# Fitting a Minibinder to a Bacterial HAMP Domain-Containing Protein

A helical surface rich in aliphatic and aromatic side chains, bordered by charged ones, poses two chemical problems. A binder must cover the nonpolar patch without crowding it, and must accommodate the charges at its rim. Here that surface belonged to a bacterial HAMP domain-containing protein, and the binder was a four-helix protein of 74 residues.

Target sequence: AILIGLFAMWLTARGVTRPILNVAAMLRNIASGEGDLTKRLDYTGKDELGELAGWFNRFLDKLQPIIRDVKSSVQDARATADQSSEIASQTSAGMQQQFREVDQVATASQE

Starting binder: SKEEALAAEKFLESPEFAEFLEKVFLKLLKARAKSGKPINPKEFVEIVKEELEELKKEYPEAKGFFDKIIKALD

All structures were computed, and each verdict rests on a prediction of the interface, not on a measured affinity. Each mutant was compared with the reference, the best design up to that point, which stayed in place unless a replacement is stated. Substituted residues always belong to the binder, and the partners they touch belong to the target.

## Glu9Pro/Phe25Met

Glu9, in binder helix 1, touched Val74 and formed a salt bridge with Arg78. Phe25, in helix 2, lay among Val23, Leu27, Leu41, Leu49, Leu52 and Phe56. The modelled interface deteriorated. Met25 no longer reached Leu41 or Leu49, and although Pro9 touched Val70 and Val74, other helix 1 contacts disappeared. Proline lacks a backbone hydrogen-bond donor and may have disturbed that helix.

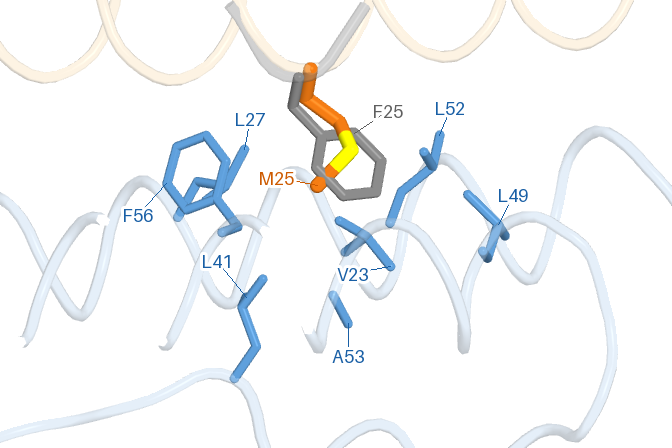
Phe25Met near target Val23, Leu27, Leu52 and Phe56, with the old side chain gray, the new one orange and target residues blue. Here and below, any dashes link polar atoms that lie close in one sampled model; the text goes by what most predictions agree on, which may be fewer bonds.

## Phe20Trp/Leu21Asn

In helix 2, Phe20 rested against Phe59, and Leu21 against Ala31 and Phe56. The pair was computed to be unfavorable. Trp20 retained Phe59, while Asn21 kept only Phe56. A polar amide probably suited these nonpolar surroundings poorly, though the larger tryptophan may also have contributed.

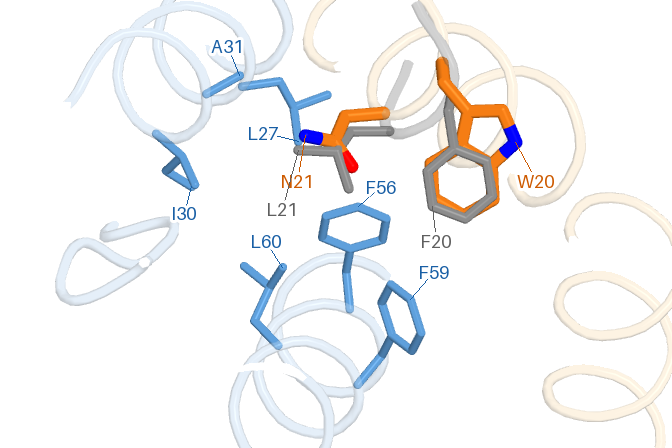
Leu21Asn and Phe20Trp beside target Ala31, Phe56 and Phe59.

## Phe20Tyr/Pro41His

Phe20 contacted Phe59, and Pro41, in helix 3, contacted Trp55. Predicted binding was essentially unchanged. Both new residues kept those partners, suggesting that each position could accept a more polar ring.

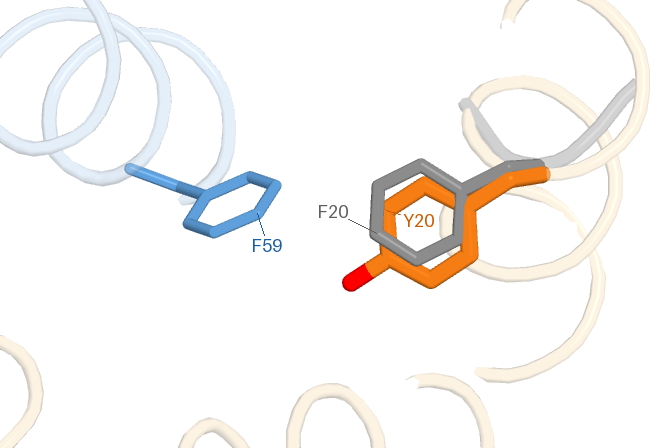
Phe20Tyr beside target Phe59.

## Leu21Tyr/Phe65Leu

Leu21 met Ala31 and Phe56, while Phe65, in helix 4, covered Ile66, Ile67 and Val70. Predicted binding was reduced. Tyr21 spread across Leu27, Ala31, Phe59, Leu60 and Leu63, but Leu65 only grazed Ile66 and Val70. Poorer coverage at position 65 may have outweighed the wider reach of tyrosine, or the tyrosine may itself have fitted badly.

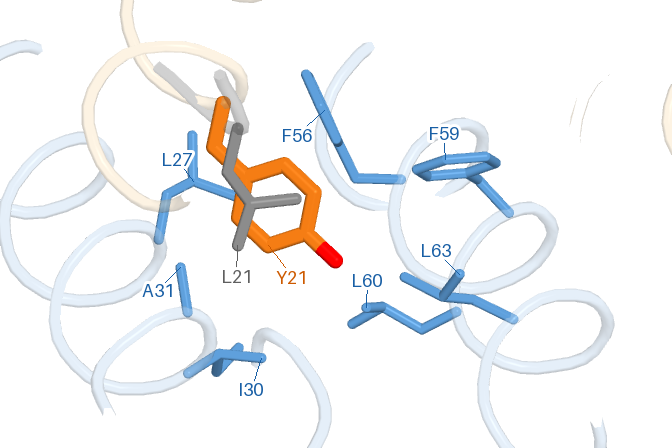
Leu21Tyr among target Leu27, Ala31, Phe59, Leu60 and Leu63.

## Phe20Met/Phe65Glu

This mutant replaced the ring against Phe59 and the ring over Ile66, Ile67 and Val70. The modelled interface deteriorated severely, and the binder could not be placed with confidence. No new contacts could be assigned, but the cost of burying a carboxylate against aliphatic side chains makes Glu65 the likelier cause.

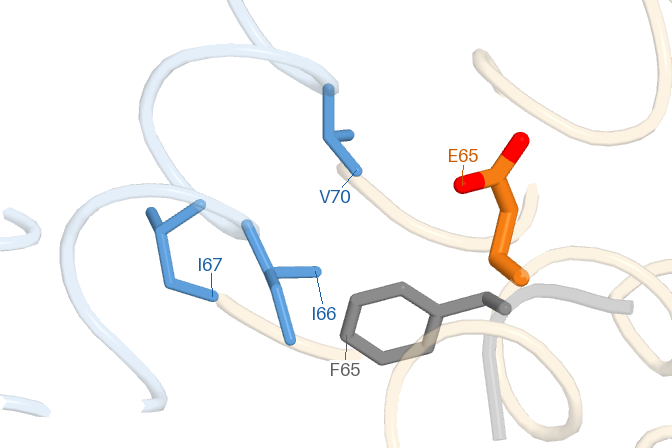
Phe65Glu with target Ile66, Ile67 and Val70.

## Ala31Leu/Pro41Gln

The binder's Ala31, in helix 2, had no consistent partner, whereas Pro41 touched Trp55. Predicted binding stayed about level. Leu31 remained unengaged and Gln41 still met Trp55, so that contact apparently did not require a ring.

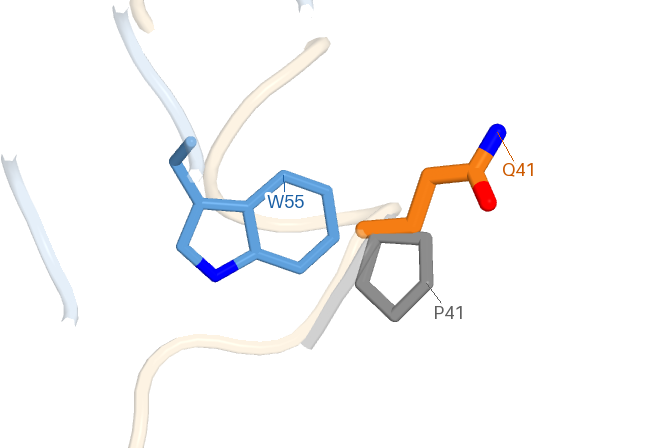
Pro41Gln beside target Trp55.

## Lys2Pro/Phe25Leu

Lys2, at the start of helix 1, touched Ala77, and Phe25 occupied the nonpolar patch around Leu27 and Phe56. The pair was computed to be neutral. Pro2 only brushed Ala77. Leu25 held Val23, Leu27 and Phe56, while binder Leu21 shifted from Ala31 to Leu27. This repacking may have compensated for the smaller side chain.

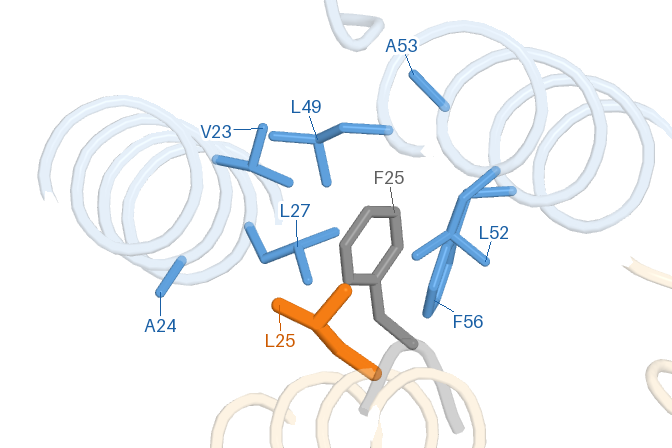
Phe25Leu near target Val23, Leu27 and Phe56.

## Arg32Phe/Ala72His

Arg32, in helix 2, lay against Glu48 and Leu52 and paired with Glu51. Ala72, in helix 4, made a backbone hydrogen bond to Lys62. The modelled interface deteriorated. His72 kept that bond and added Ile66, but Phe32 touched only Glu48, and binder Ile39 lost its backbone bond to Glu51. Removing a positive charge from this acidic edge was the more plausible liability.

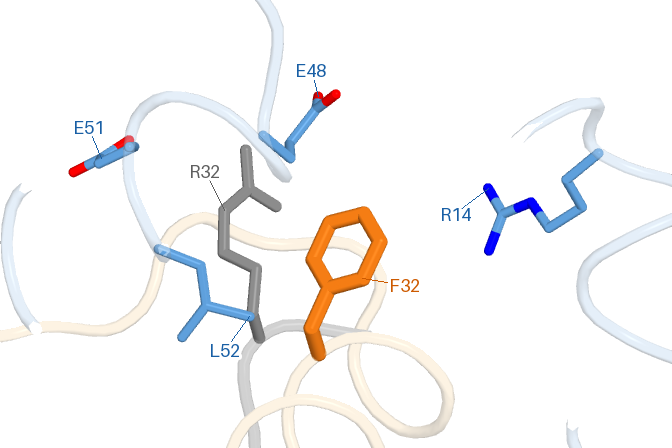
Arg32Phe near target Glu48, Glu51 and Leu52.

## Glu9Ala/Glu22Ile

Glu9 touched Val74 and paired with Arg78. Glu22, in helix 2, touched Leu27 and paired with Arg28. Predicted binding hardly moved. Ala9 skimmed Val70 and Val74, and Ile22 retained Leu27. Both salt bridges were gone, suggesting that they had contributed little, as is common for exposed ion pairs.

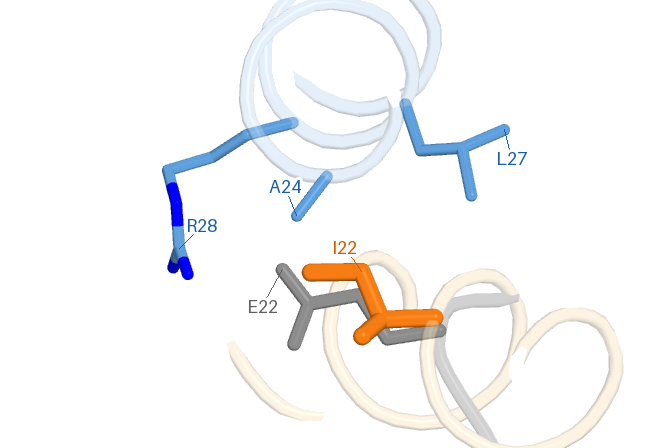
Glu22Ile beside target Leu27 and Arg28.

## Lys68Gly/Leu73Lys

In helix 4, Lys68 leaned on Ile66 and Leu73 on Phe59. These substitutions were computed to be unfavorable. Gly68 scarcely reached Ile66, and Lys73 left Phe59 for a glancing contact with Lys62. Lost nonpolar packing, neighboring like charges and glycine's low helix propensity could all have played a part.

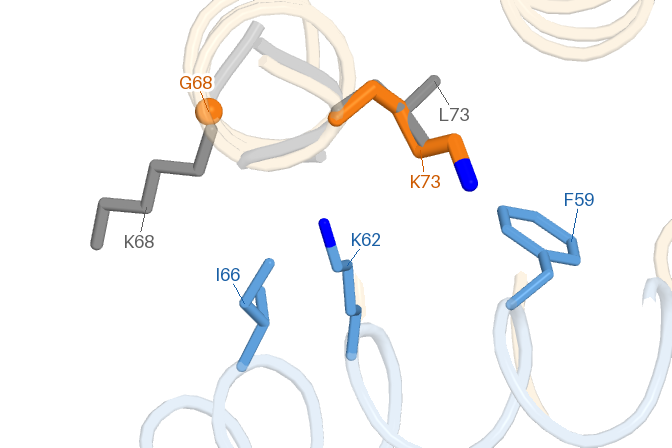
Leu73Lys and Lys68Gly near target Phe59, Lys62 and Ile66.

## Leu6Val/Val48Ile

Leu6, in helix 1, contacted Val74, and Val48, in helix 3, contacted Phe59. The modelled interface was about as good as before. Val6 drew back from Val74, while Ile48 stayed on Phe59. Small changes in aliphatic size appeared tolerable here.

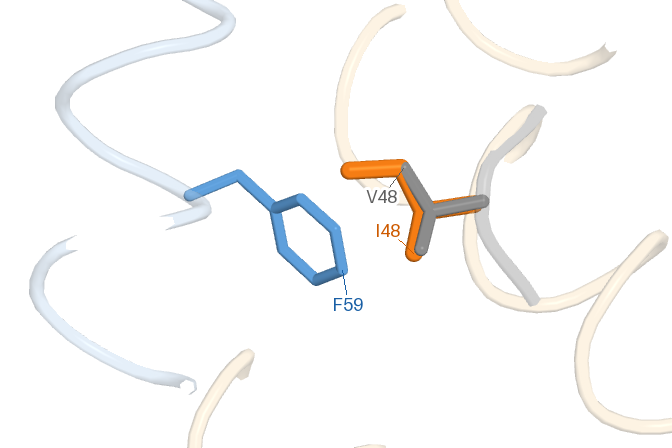
Val48Ile beside target Phe59.

## Phe25Leu/Pro41Glu

Phe25 filled the patch around Leu27 and Phe56, and Pro41 sat against Trp55. Predicted binding was improved, and this mutant became the reference. Leu25 contacted Val23, Ala24, Leu27, Leu52 and Phe56. Glu41 kept Trp55 and formed a salt bridge with Arg58, while binder Arg32 paired with Glu48.

Phe25Leu had appeared in a neutral mutant, as had histidine and glutamine at position 41. The new negative charge was therefore a reasonable explanation, although Pro41Glu was never tested alone.

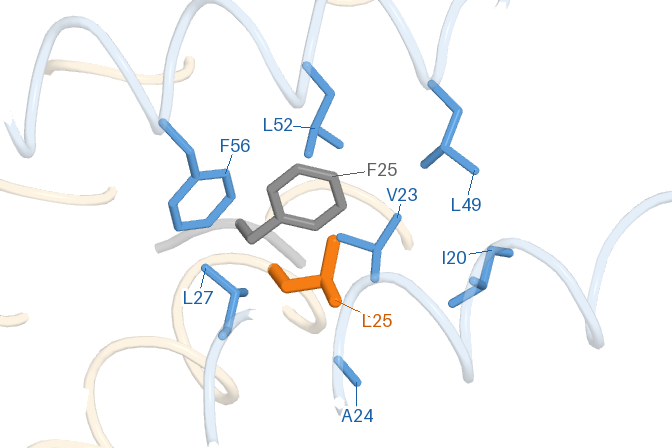
Phe25Leu among target Val23, Ala24, Leu27, Leu52 and Phe56.

## Lys2Ser/Leu26Phe

In the new reference, Lys2 only grazed Ala77 and Thr80, and Leu26, in helix 2, had no persistent partner. The pair was computed to be favorable and joined Phe25Leu/Pro41Glu in the reference. Ser2 remained marginal, whereas Phe26 reached Ala24. The ring may have extended the nonpolar interface, but its effect could not be separated from that of serine.

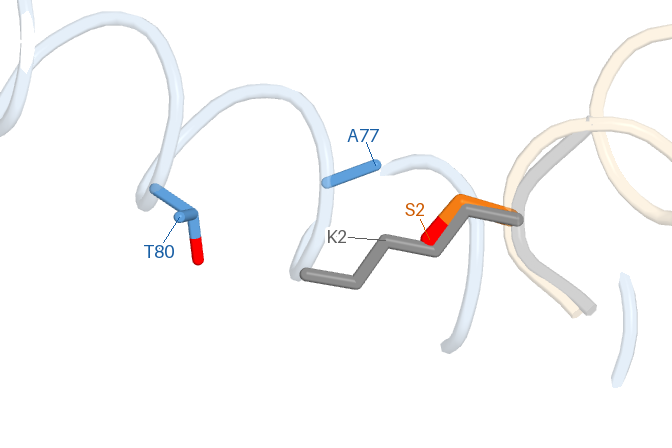
Lys2Ser near target Ala77 and Thr80.

## Glu9Leu/Asn40Thr

Glu9 now contacted only Val74, and the loop residue Asn40 brushed Trp55. Predicted binding was largely unaffected. Leu9 touched both Lys71 and Val74, and Thr40 stayed at the fringe of Trp55. Both sites were probably too peripheral for these changes to matter.

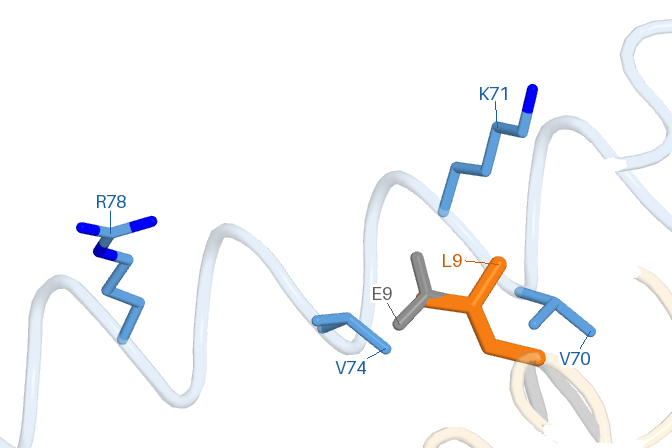
Glu9Leu near target Lys71 and Val74.

## Ser2Ile/Val24Trp

Ser2 lay just within reach of Ala77, and Val24, in helix 2, sat against Phe56. The modelled interface deteriorated sharply. Ile2 engaged Ala77 and Trp24 touched Phe56 and Phe59, but binder Phe20 lost Phe59 and binder Phe17 lost Leu63. The bulky indole probably displaced its neighbors from a space that valine had filled adequately.

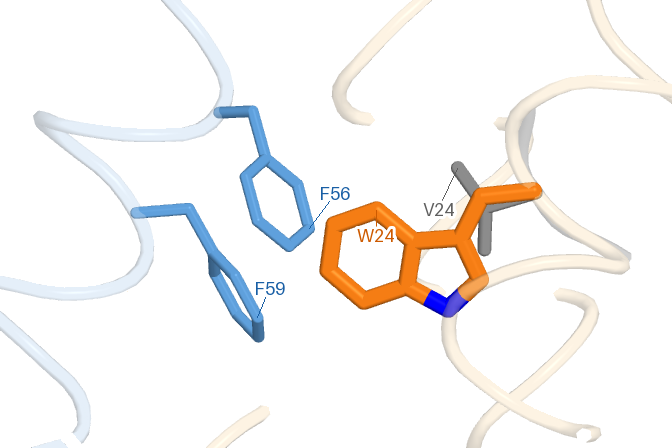
Val24Trp against target Phe56 and Phe59.

## Glu9Leu/Glu19Asp

Glu9 touched Val74, while Glu19, in helix 2, had no regular partner. The substitutions were computed to be neutral. Leu9 again added Lys71, Asp19 paired with Arg28, and binder Leu6 lost Val74. An extra ion pair at Arg28 seemed to offer little.

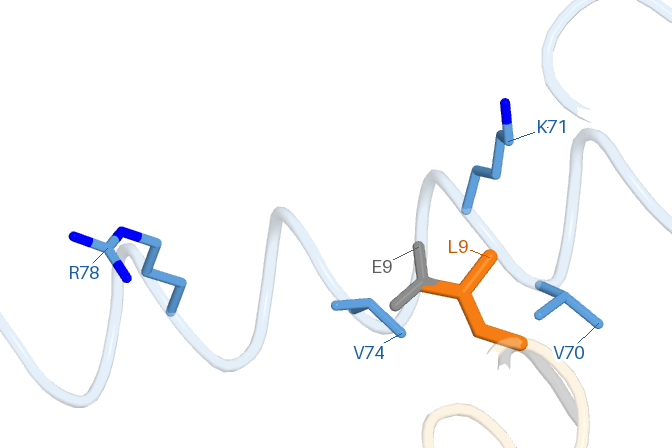
Glu9Leu with target Val70, Lys71, Val74 and Arg78.

## Leu6Ile/Glu22Ile

Leu6 contacted Val74, and Glu22 formed a salt bridge with Arg28. Predicted binding remained comparable. Ile6 made only slight contact with Val74, Ile22 lay along Arg28, and binder Phe26 gained Ile20. Nonpolar contact with the arginine may have stood in for the ion pair.

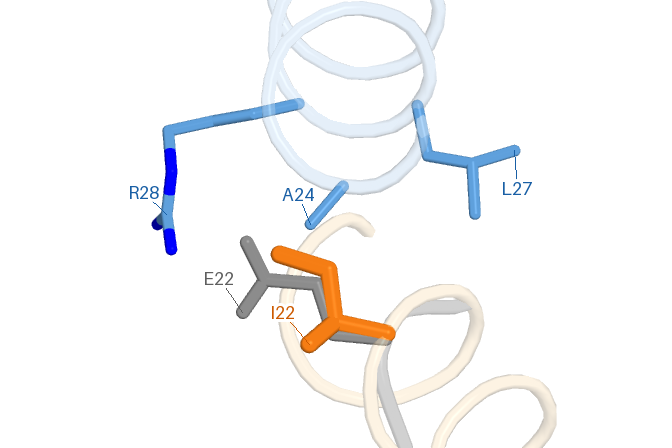
Glu22Ile near target Ala24, Leu27 and Arg28.

## Glu22Ile/Glu43Asp

Glu22 paired with Arg28, whereas Glu43, in helix 3, made no lasting contact. The modelled interface neither gained nor lost appreciably. Ile22 again rested on Arg28, Asp43 stayed unengaged, and binder Phe26 exchanged Ala24 for Ile20. The charge at position 22 once more appeared dispensable.

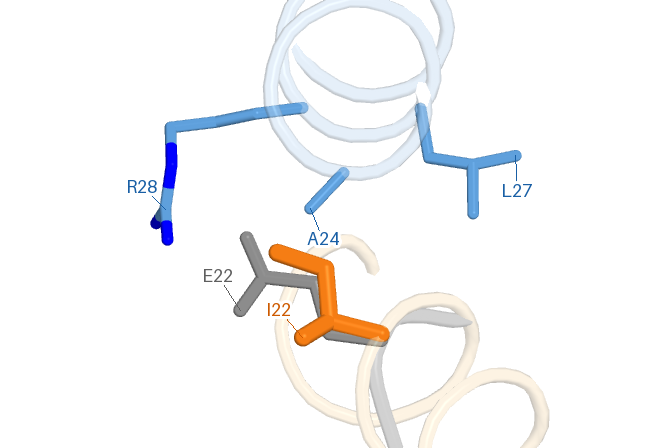
Glu22Ile alongside target Arg28.

## Phe44Leu/Ile69Phe

Phe44, in helix 3, spanned Trp55, Phe56 and Phe59. Ile69, in helix 4, met Phe59, Leu63 and Ile66. Predicted binding was greatly reduced. Leu44 lost Phe59, Phe69 kept the partners of isoleucine, and helix 2 contacts rearranged, with binder Leu25 leaving Phe56. Shrinking one central residue while enlarging another probably spoiled the fit around Phe59.

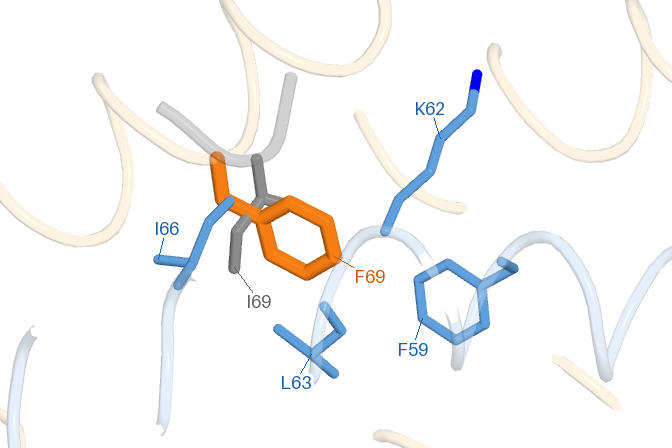
Ile69Phe among target Phe59, Leu63 and Ile66.

## The final design

The best design carried Lys2Ser/Phe25Leu/Leu26Phe/Pro41Glu. Its interface was modelled with confidence, and its predicted binding was improved over the starting design.

Final binder: SSEEALAAEKFLESPEFAEFLEKVLFKLLKARAKSGKPINEKEFVEIVKEELEELKKEYPEAKGFFDKIIKALD

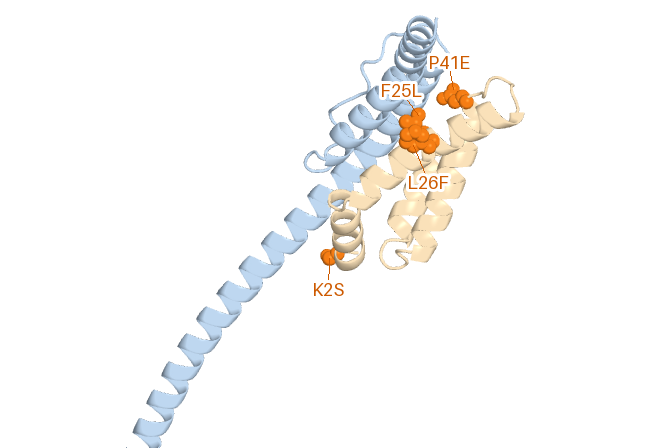
The final complex, with the target pale blue, the binder pale orange and the side chains that differ from the start shown as orange spheres.

## What the predictions favor at this site

The predictions favored closely fitted nonpolar side chains over the target's Trp55, Phe56 and Phe59. Binder Phe20, Val24, Phe44, Val48, Ile69 and Leu73 surrounded these rings, and Phe65 covered the target's Ile66, Ile67 and Val70. Binder Leu21, Leu25 and Phe26 lined the neighboring patch around the target's Ala24 and Leu27.

At the rim, the preferred design placed a carboxylate at binder position 41, facing Arg58, and an arginine at position 32, facing Glu48 and Glu51. Binder positions 6, 9 and 22 were more permissive, apart from a possible penalty for proline at 9.

Because substitutions came in pairs, the cautions are inferences. The models argued against extra bulk at binder positions 24 and 69, loss of the ring at 44 or 65, polar or charged groups at 21, 65 and 73, and glycine at 68. Additional contacts did not by themselves improve predicted binding, and the favored designs left the central packing largely intact.